The target is a putative pre-16S rRNA nuclease from Saprospiraceae.

Target sequence: MGRIMGIDFGLKRTGISVTDPEQIIVKGLDTQETSGVLNFIVTYGVQEKLDEIVVGYPFVEGAWGDRRFKEKLDKFVADLKKAFPLIPITLHDERNTSVNAREIMSRSGLKKSQREDKGLLDRTSAILILQEYLGHI

Starting binder sequence: HKLSKKEQKELYKMYAKFVYKIRKMKKEGASDKERLKVHTKFFREILDKFGEDAFESPFGDELYVFYAKFKASQ

Structure prediction before any mutation:
Amino acid sequence: MGRIMGIDFGLKRTGISVTDPEQIIVKGLDTQETSGVLNFIVTYGVQEKLDEIVVGYPFVEGAWGDRRFKEKLDKFVADLKKAFPLIPITLHDERNTSVNAREIMSRSGLKKSQREDKGLLDRTSAILILQEYLGHI
Amino acid sequence: HKLSKKEQKELYKMYAKFVYKIRKMKKEGASDKERLKVHTKFFREILDKFGEDAFESPFGDELYVFYAKFKASQ
Repeated sequence: MGRIMGIDFGLKRTGISVTDPEQIIVKGLDTQETSGVLNFIVTYGVQEKLDEIVVGYPFVEGAWGDRRFKEKLDKFVADLKKAFPLIPITLHDERNTSVNAREIMSRSGLKKSQREDKGLLDRTSAILILQEYLGHI
Repeated sequence: HKLSKKEQKELYKMYAKFVYKIRKMKKEGASDKERLKVHTKFFREILDKFGEDAFESPFGDELYVFYAKFKASQ
């Protein structure tokens, strides 16, 4: 089997998670700058077989900033489909996932050094997206 | 202390069993409350057997997300 990838798209930084080839374990990858994230994903897909890419998608009408975000997100999804024409690109409703990541971190009881790992927050969101999609939570 | 390779294998088996169960329950329409009981039991078993060292394992991020979500639901 190939891996499933989860994506928490952002205007500046994008969170990424992947499964193992058995699609059991969800692991966060290092957060990527959004400007280079498509190239990172394509390179990853050359090195590791991908069966599916799941993109967190805020299925709501947003405030004024959401138009630019939506345009960039929709373009990103279109670019993914062009790069990976043979695998599903699935949009997952992230309305509850992104809101919970900061709260989860603050309530976790992690050691001070772990809470100061700013990449952990970004990885947490991407992990939650994939966990929800896969039915782990 | 970090888990040994033997302990990591055991943790993986317990995690895989848990994942299989919770996925099946969700697919069959089990309620959030029913799934929370399974989460709670799994988390208790992990802490009883490995303590917080489980979070230092290769899949500690995922266990941590489960733990944090469990605590938030209290």

All structures and binding outcomes described here are computed, not measured.

Trial 1 makes the edit A16->S in the template, the best design so far, which at this point is the starting binder. Predicted binding is essentially unchanged. In helix 1 of the binder, alanine and serine both rest against target I24, and the added hydroxyl finds no polar partner on the target. The edit is not kept.

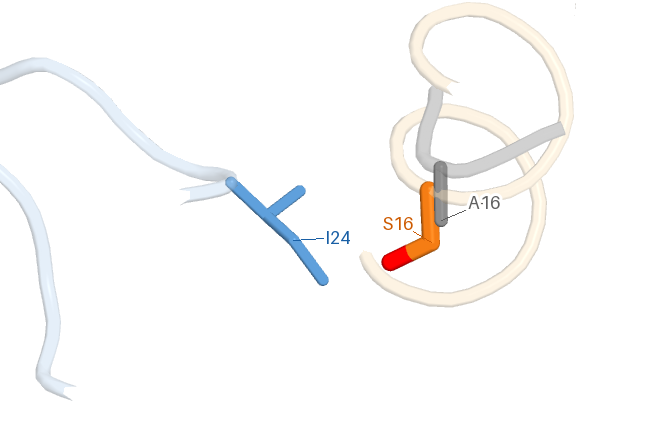
Binder edit A16->S beside target I24, with the old side chain in gray, the new one in orange and the target in blue. The close-ups each come from a single predicted structure, whose polar contacts are dashed; only those that persist from model to model count as bonds in the text.

Trial 2 combines I22->L and R23->S in helix 1, and the predicted effect is neutral. Leucine meets target H136 as isoleucine does. Serine keeps the arginine's hydrogen bond to the backbone of target L134 but loses those to target Q23 and H136. New bonds from binder R35 to the backbone of target G135 and I137 may offset that loss. The template stays as it is.

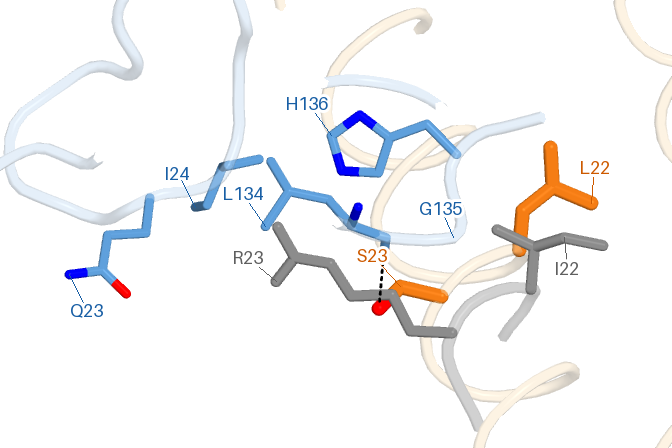
Binder edits I22->L and R23->S with target Q23, I24, L134, G135 and H136.

In trial 3, R35->K and Y64->F leave predicted binding about the same. In helix 2, binder R35 only grazes target I137, and lysine makes no lasting contact. In helix 4, phenylalanine gives up the tyrosine's hydrogen bond to target S108 but lies among target M105, L110 and L120, which suggests that the ring matters more than its hydroxyl. Neither edit is carried forward.

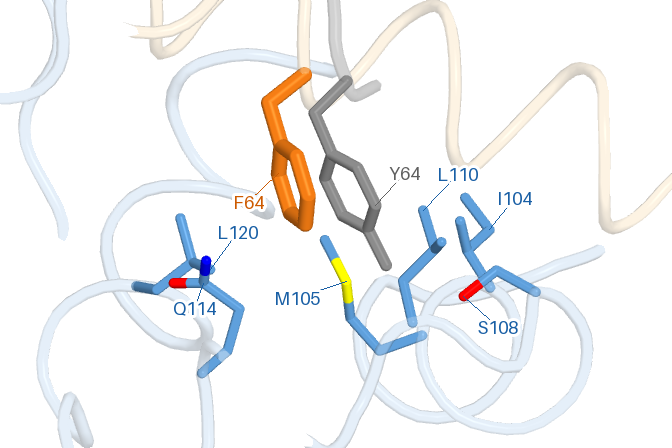
Binder edit Y64->F with target I104, M105, S108, L110, Q114 and L120.

Trial 4 tests F59->Y, and the variant is expected to bind about as well as the template. Either ring at this binder loop position leans on target I25, and the hydroxyl adds no interaction with the target. The template keeps F59.

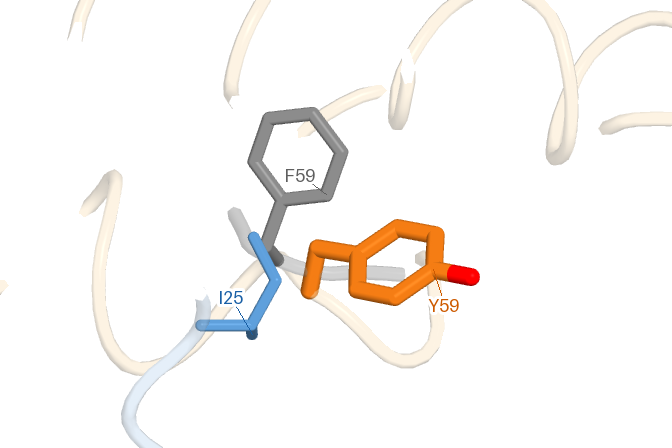
Binder edit F59->Y next to target I25.

Trial 5 introduces D61->E and K69->Y in helix 4, giving a design that is expected to be a stronger binder. Glutamate preserves the aspartate's salt bridge to target R123 and its contact with target I127. Tyrosine touches target I137, as lysine does, and also reaches target I104, which binder A72 now meets too. A ring plausibly covers these nonpolar side chains better than a charged lysine, although the trial does not separate the edits. Both enter the template.

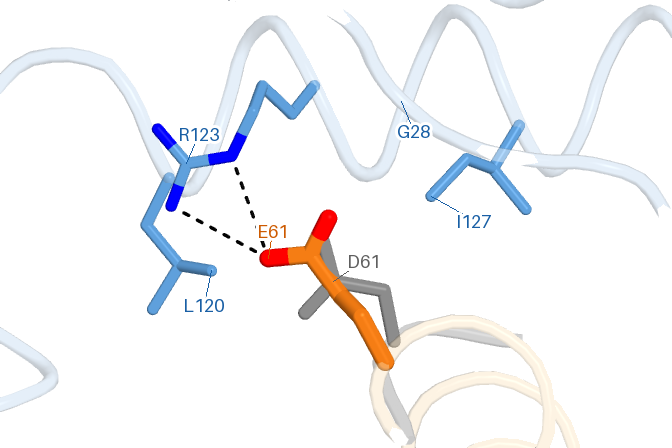
Binder edit D61->E with target G28, L120, R123 and I127.

Trial 6 pairs A16->Y with I22->N, with no appreciable change in predicted binding. Tyrosine still contacts target I24 and asparagine still contacts target H136, while binder Y15 loses target I24 and binder H39 loses its hydrogen bond to the backbone of target H136. These helix 1 positions appear to tolerate changes in size or polarity. The edits are not retained.

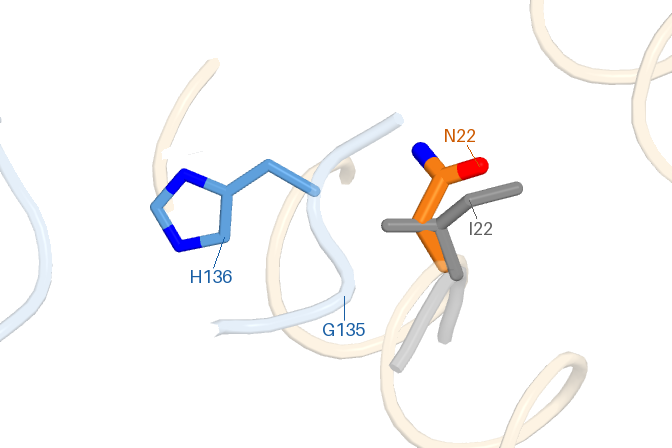
Binder edit I22->N near target G135 and H136.

With H39->R and F66->M in trial 7, predicted binding is much stronger. In helix 2, histidine's hydrogen bond to the backbone of target H136 gives way to only marginal contact by arginine. In helix 4, methionine keeps the phenylalanine's contacts with target H136 and I137 and adds target Q131. Elsewhere, binder Y12 gains target I24, binder K71 gains target S108, and binder K26 moves its hydrogen bond from the backbone of target I137 to that of E132. The new pair may fit better around the target's C-terminus, but these modest shifts do not fully explain so large a gain, and neither edit can be credited alone. Both join the template.

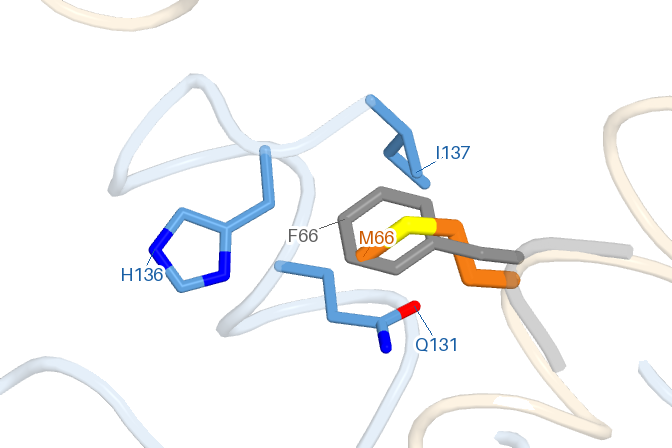
Binder edit F66->M with target Q131, H136 and I137.

Trial 8 makes R23->L and K71->R, and the predicted effect is negative. Leucine stays against target H136 but cannot form the arginine's hydrogen bonds to that residue or to the backbone of target Q23 and L134. At binder position 71, in helix 4, arginine loses the lysine's contact with target S108. The missing polar bonds are a likely cause, though either edit could contribute. Both are discarded.

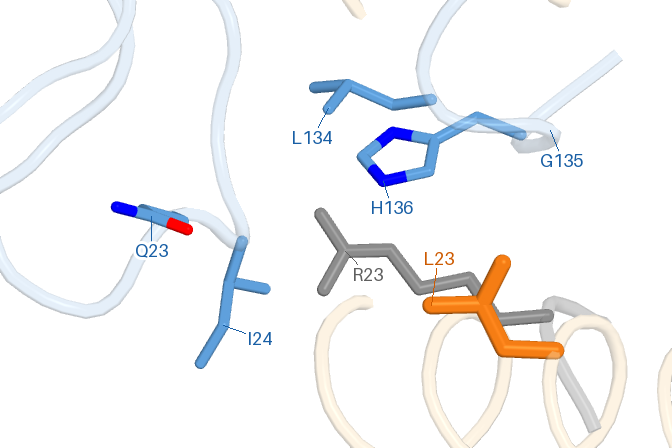
Binder edit R23->L with target Q23, I24, L134, G135 and H136.

Trial 9 introduces F18->L and F55->Q, and this variant is expected to be a much weaker binder. Direct contacts explain little: binder F18 in helix 1 only brushes target H136, while binder F55 in helix 3 and both replacements have no stable target partner. The phenylalanines may instead support the binder's own fold. Consistent with a shift of helix 4, binder Y64 loses target M105 and binder M66 loses target Q131. The template is unchanged.

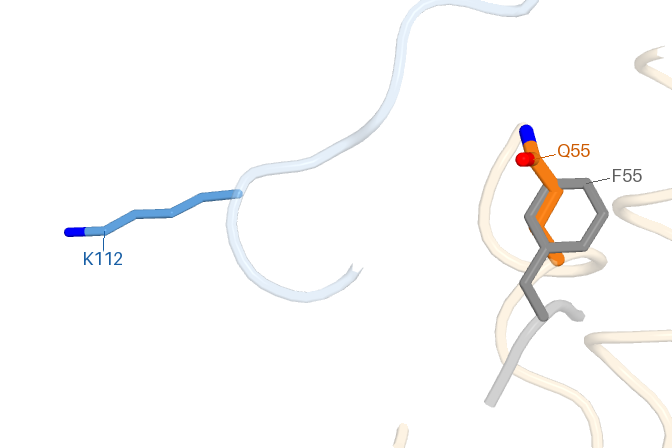
Binder edit F55->Q shown with target K112.

In trial 10, F18->N and Y67->S make predicted binding much weaker. Asparagine does not engage the target, and serine in helix 4 loses the tyrosine's contact with target L110. As in trial 9, a large loss accompanies the removal of binder F18, which suggests a structural role for it, although each trial also removes a second aromatic residue. Neither edit is kept.

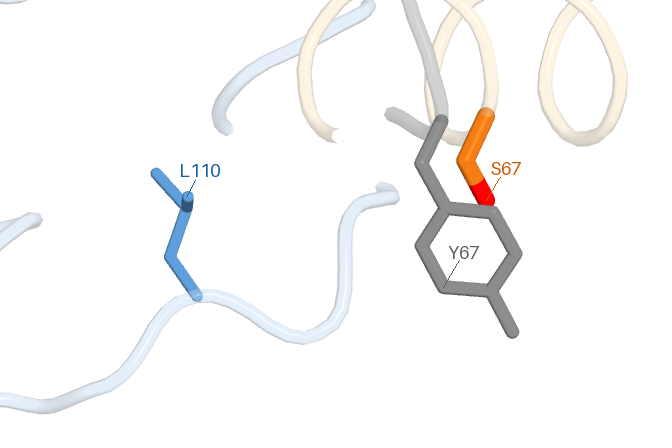
Binder edit Y67->S beside target L110.

Trial 11 changes neighboring helix 4 residues, V65->I and M66->Q, and predicted binding is weaker. Isoleucine occupies the same patch as valine, formed by target T124, I127 and L128. Glutamine keeps target Q131 and I137 but loses H136, and binder Y64, Y67 and Y69 lose target L120, L110 and L128, respectively. Extra bulk at position 65 or a polar amide at position 66 may disturb how the helix sits. The template keeps V65 and M66.

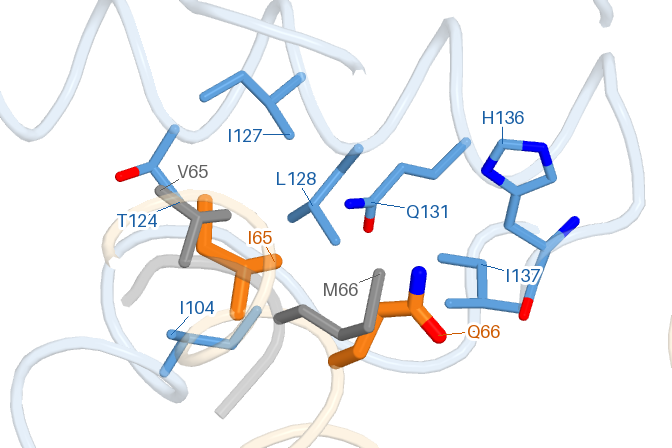
Binder edits V65->I and M66->Q with target I104, T124, I127, L128, Q131, H136 and I137.

Trial 12 tests R23->K with E61->D, and the predicted effect is negative. Lysine retains the charge but none of the arginine's hydrogen bonds to target Q23, L134 and H136. Aspartate keeps the salt bridge to target R123 and adds one to target K112, yet no longer touches target I127. Preserving charge is apparently not enough, and side-chain reach or shape probably matters at one or both positions. The edits are dropped.

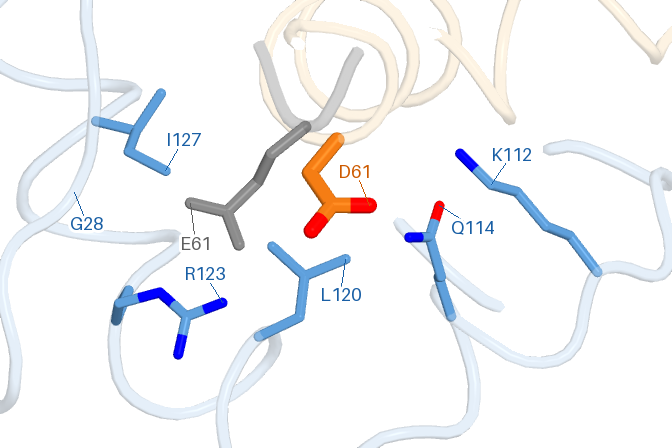
Binder edit E61->D with target G28, K112, Q114, L120, R123 and I127.

Trial 13 applies E56->N and M66->L, leaving predicted binding about level with the template. Binder position 56, in helix 3, has no persistent target contact either way. Leucine touches target I137 but not Q131 or H136, while binder Y64 picks up target Q114. Together with trials 7 and 11, this hints that position 66 suits a nonpolar, nonaromatic side chain, though no trial isolates it. The template remains the same.

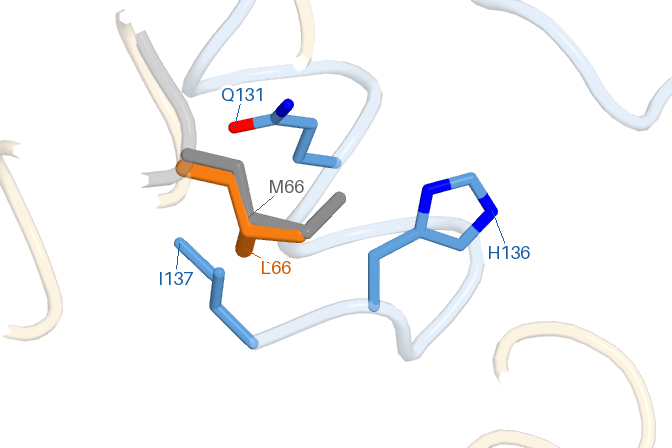
Binder edit M66->L with target Q131, H136 and I137.

For trial 14, the single edit I22->Q has a neutral predicted effect. Isoleucine rests on target H136, whereas glutamine only skims target G135 and H136. Binder R35 gains hydrogen bonds to the backbone of target G135 and I137, possibly in compensation. As in trials 2 and 6, position 22 appears permissive. The edit is not adopted.

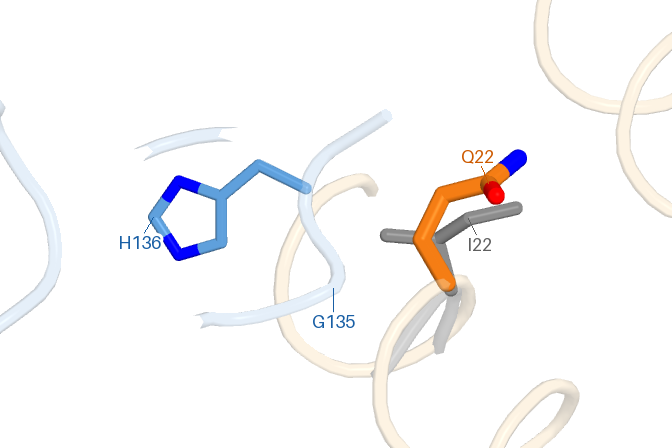
Binder edit I22->Q near target G135 and H136.

Trial 15 makes A68->L and Y69->L in helix 4, and the result is expected to be a weaker binder. Binder position 68 trades target M105 for I104 and S108. At position 69, leucine keeps target I104 and I137 and adds N100, but loses the contact that tyrosine makes with target L128 in the current template. Binder Y64 also loses target M105. Crowding at position 68, loss of the ring at 69, or both may be responsible. Neither edit is retained.

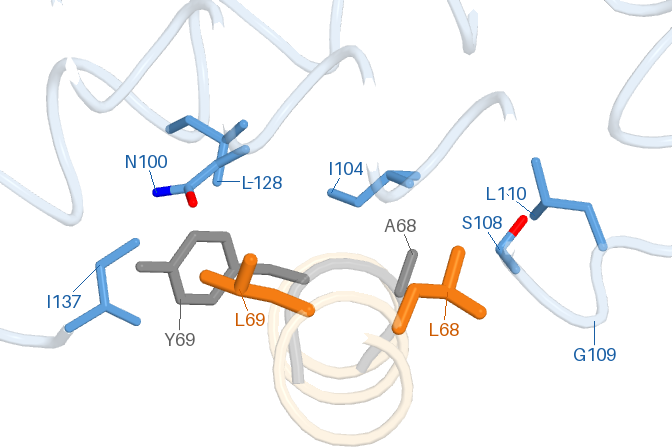
Binder edits A68->L and Y69->L with target residues including N100, I104, S108, L128 and I137.

In trial 16, E62->S and Y64->F produce little change in predicted binding. In helix 4, serine keeps the hydrogen bond to the backbone of target V26 and bonds through its side chain to target Q131 instead of H136, but it lacks the glutamate's packing against target I25 and V26. Phenylalanine retains target M105, L110 and L120, again suggesting that the hydroxyl at position 64 is dispensable. The template is unaltered.

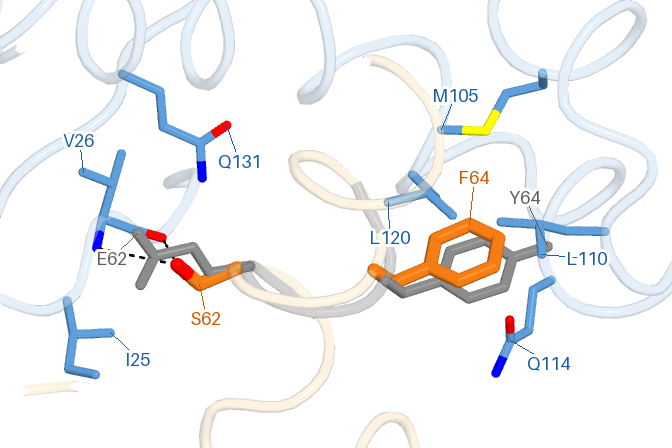
Binder edits E62->S and Y64->F with target I25, V26, M105, L110, Q114, L120 and Q131.

Trial 17 tests E62->D alone, and the predicted effect is positive. Like glutamate, aspartate lies against target V26, bonds to its backbone, and makes a main-chain hydrogen bond to target Q131. It gives up target I25 and H136 and adds a side-chain bond to target Q131. Binder Y15 now meets target I25, and the backbone of binder A72 bonds to target R107. The shorter acid may let the binder settle more closely while keeping the packing on target V26 that serine lacks. The edit becomes part of the template.

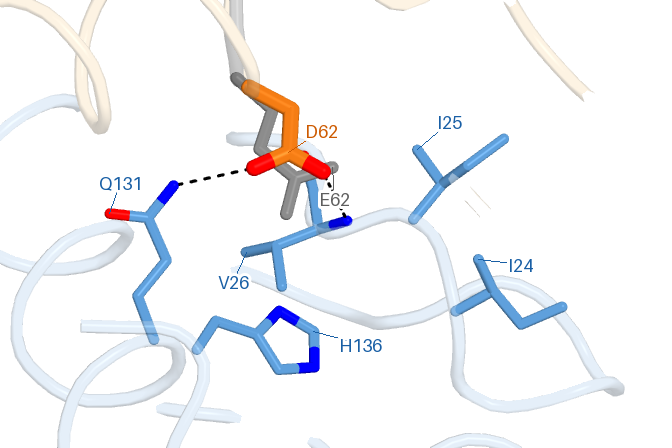
Binder edit E62->D with target I24, I25, V26, Q131 and H136.

Trial 18 makes F59->M, and predicted binding stays about the same. Methionine takes over the ring's contact with target I25, although the bond from binder A72 to target R107 is lost. With trial 4, this suggests that several large, mostly nonpolar side chains can serve in this loop. The template keeps F59.

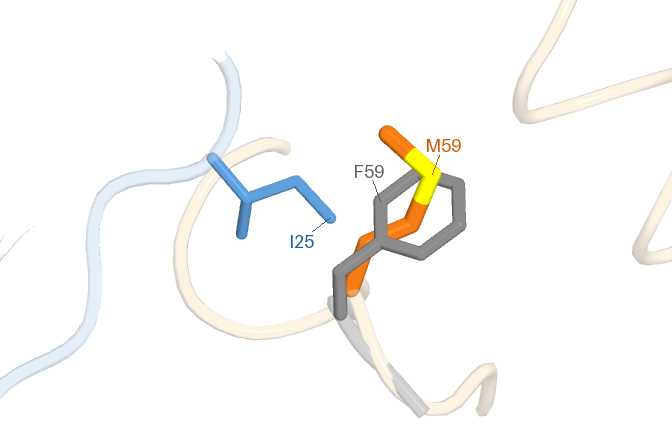
Binder edit F59->M next to target I25.

The best design overall is the template from trial 17, which carries H39->R, D61->E, E62->D, F66->M and K69->Y. It is expected to be a much stronger binder than the starting design, and its interface is modelled with confidence.

Final binder sequence: HKLSKKEQKELYKMYAKFVYKIRKMKKEGASDKERLKVRTKFFREILDKFGEDAFESPFGEDLYVMYAYFKASQ

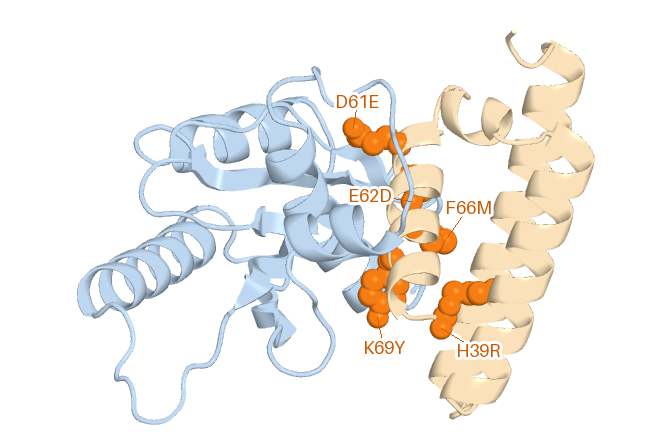
The final complex, with the target in pale blue, the binder in pale orange and the side chains that differ from the start as orange spheres.

For this target, the predictions favor a binder that covers two largely nonpolar surfaces and places polar groups at their edges. On the target's helical surface, binder V65 sits on target T124, I127 and L128, binder M66 on target Q131, H136 and I137, and binder Y69 on target I104, L128 and I137. Binder Y64, Y67 and A68 together cover target M105 and L110. The favored pattern is valine at 65, methionine or leucine at 66, a small residue at 68 and aromatic rings at 64, 67 and 69. The second surface, the target loop at I24 and I25, is covered by binder Y12, Y15, A16, V19, Y20 and a large, mostly nonpolar residue at 59.

Among the binder's polar residues, the predictions favor glutamate at 61 for target R123, aspartate at 62 for target Q131 and the V26 backbone, and arginine at 23 for target H136 and the Q23 backbone, although serine at 23 is tolerated alongside I22->L in the starting design. Binder positions 16 and 22 accept varied side chains without predicted benefit. The predictions argue against leucine or lysine at 23, added bulk at 65 or 68, glutamine at 66, and removing the rings at 67 and 69. They also favor keeping binder F18 and F55, despite their minimal contact with the target. Of the gains and losses, only the gain from aspartate at 62 is tied to a single edit; the other preferences are inferred from edits made in pairs.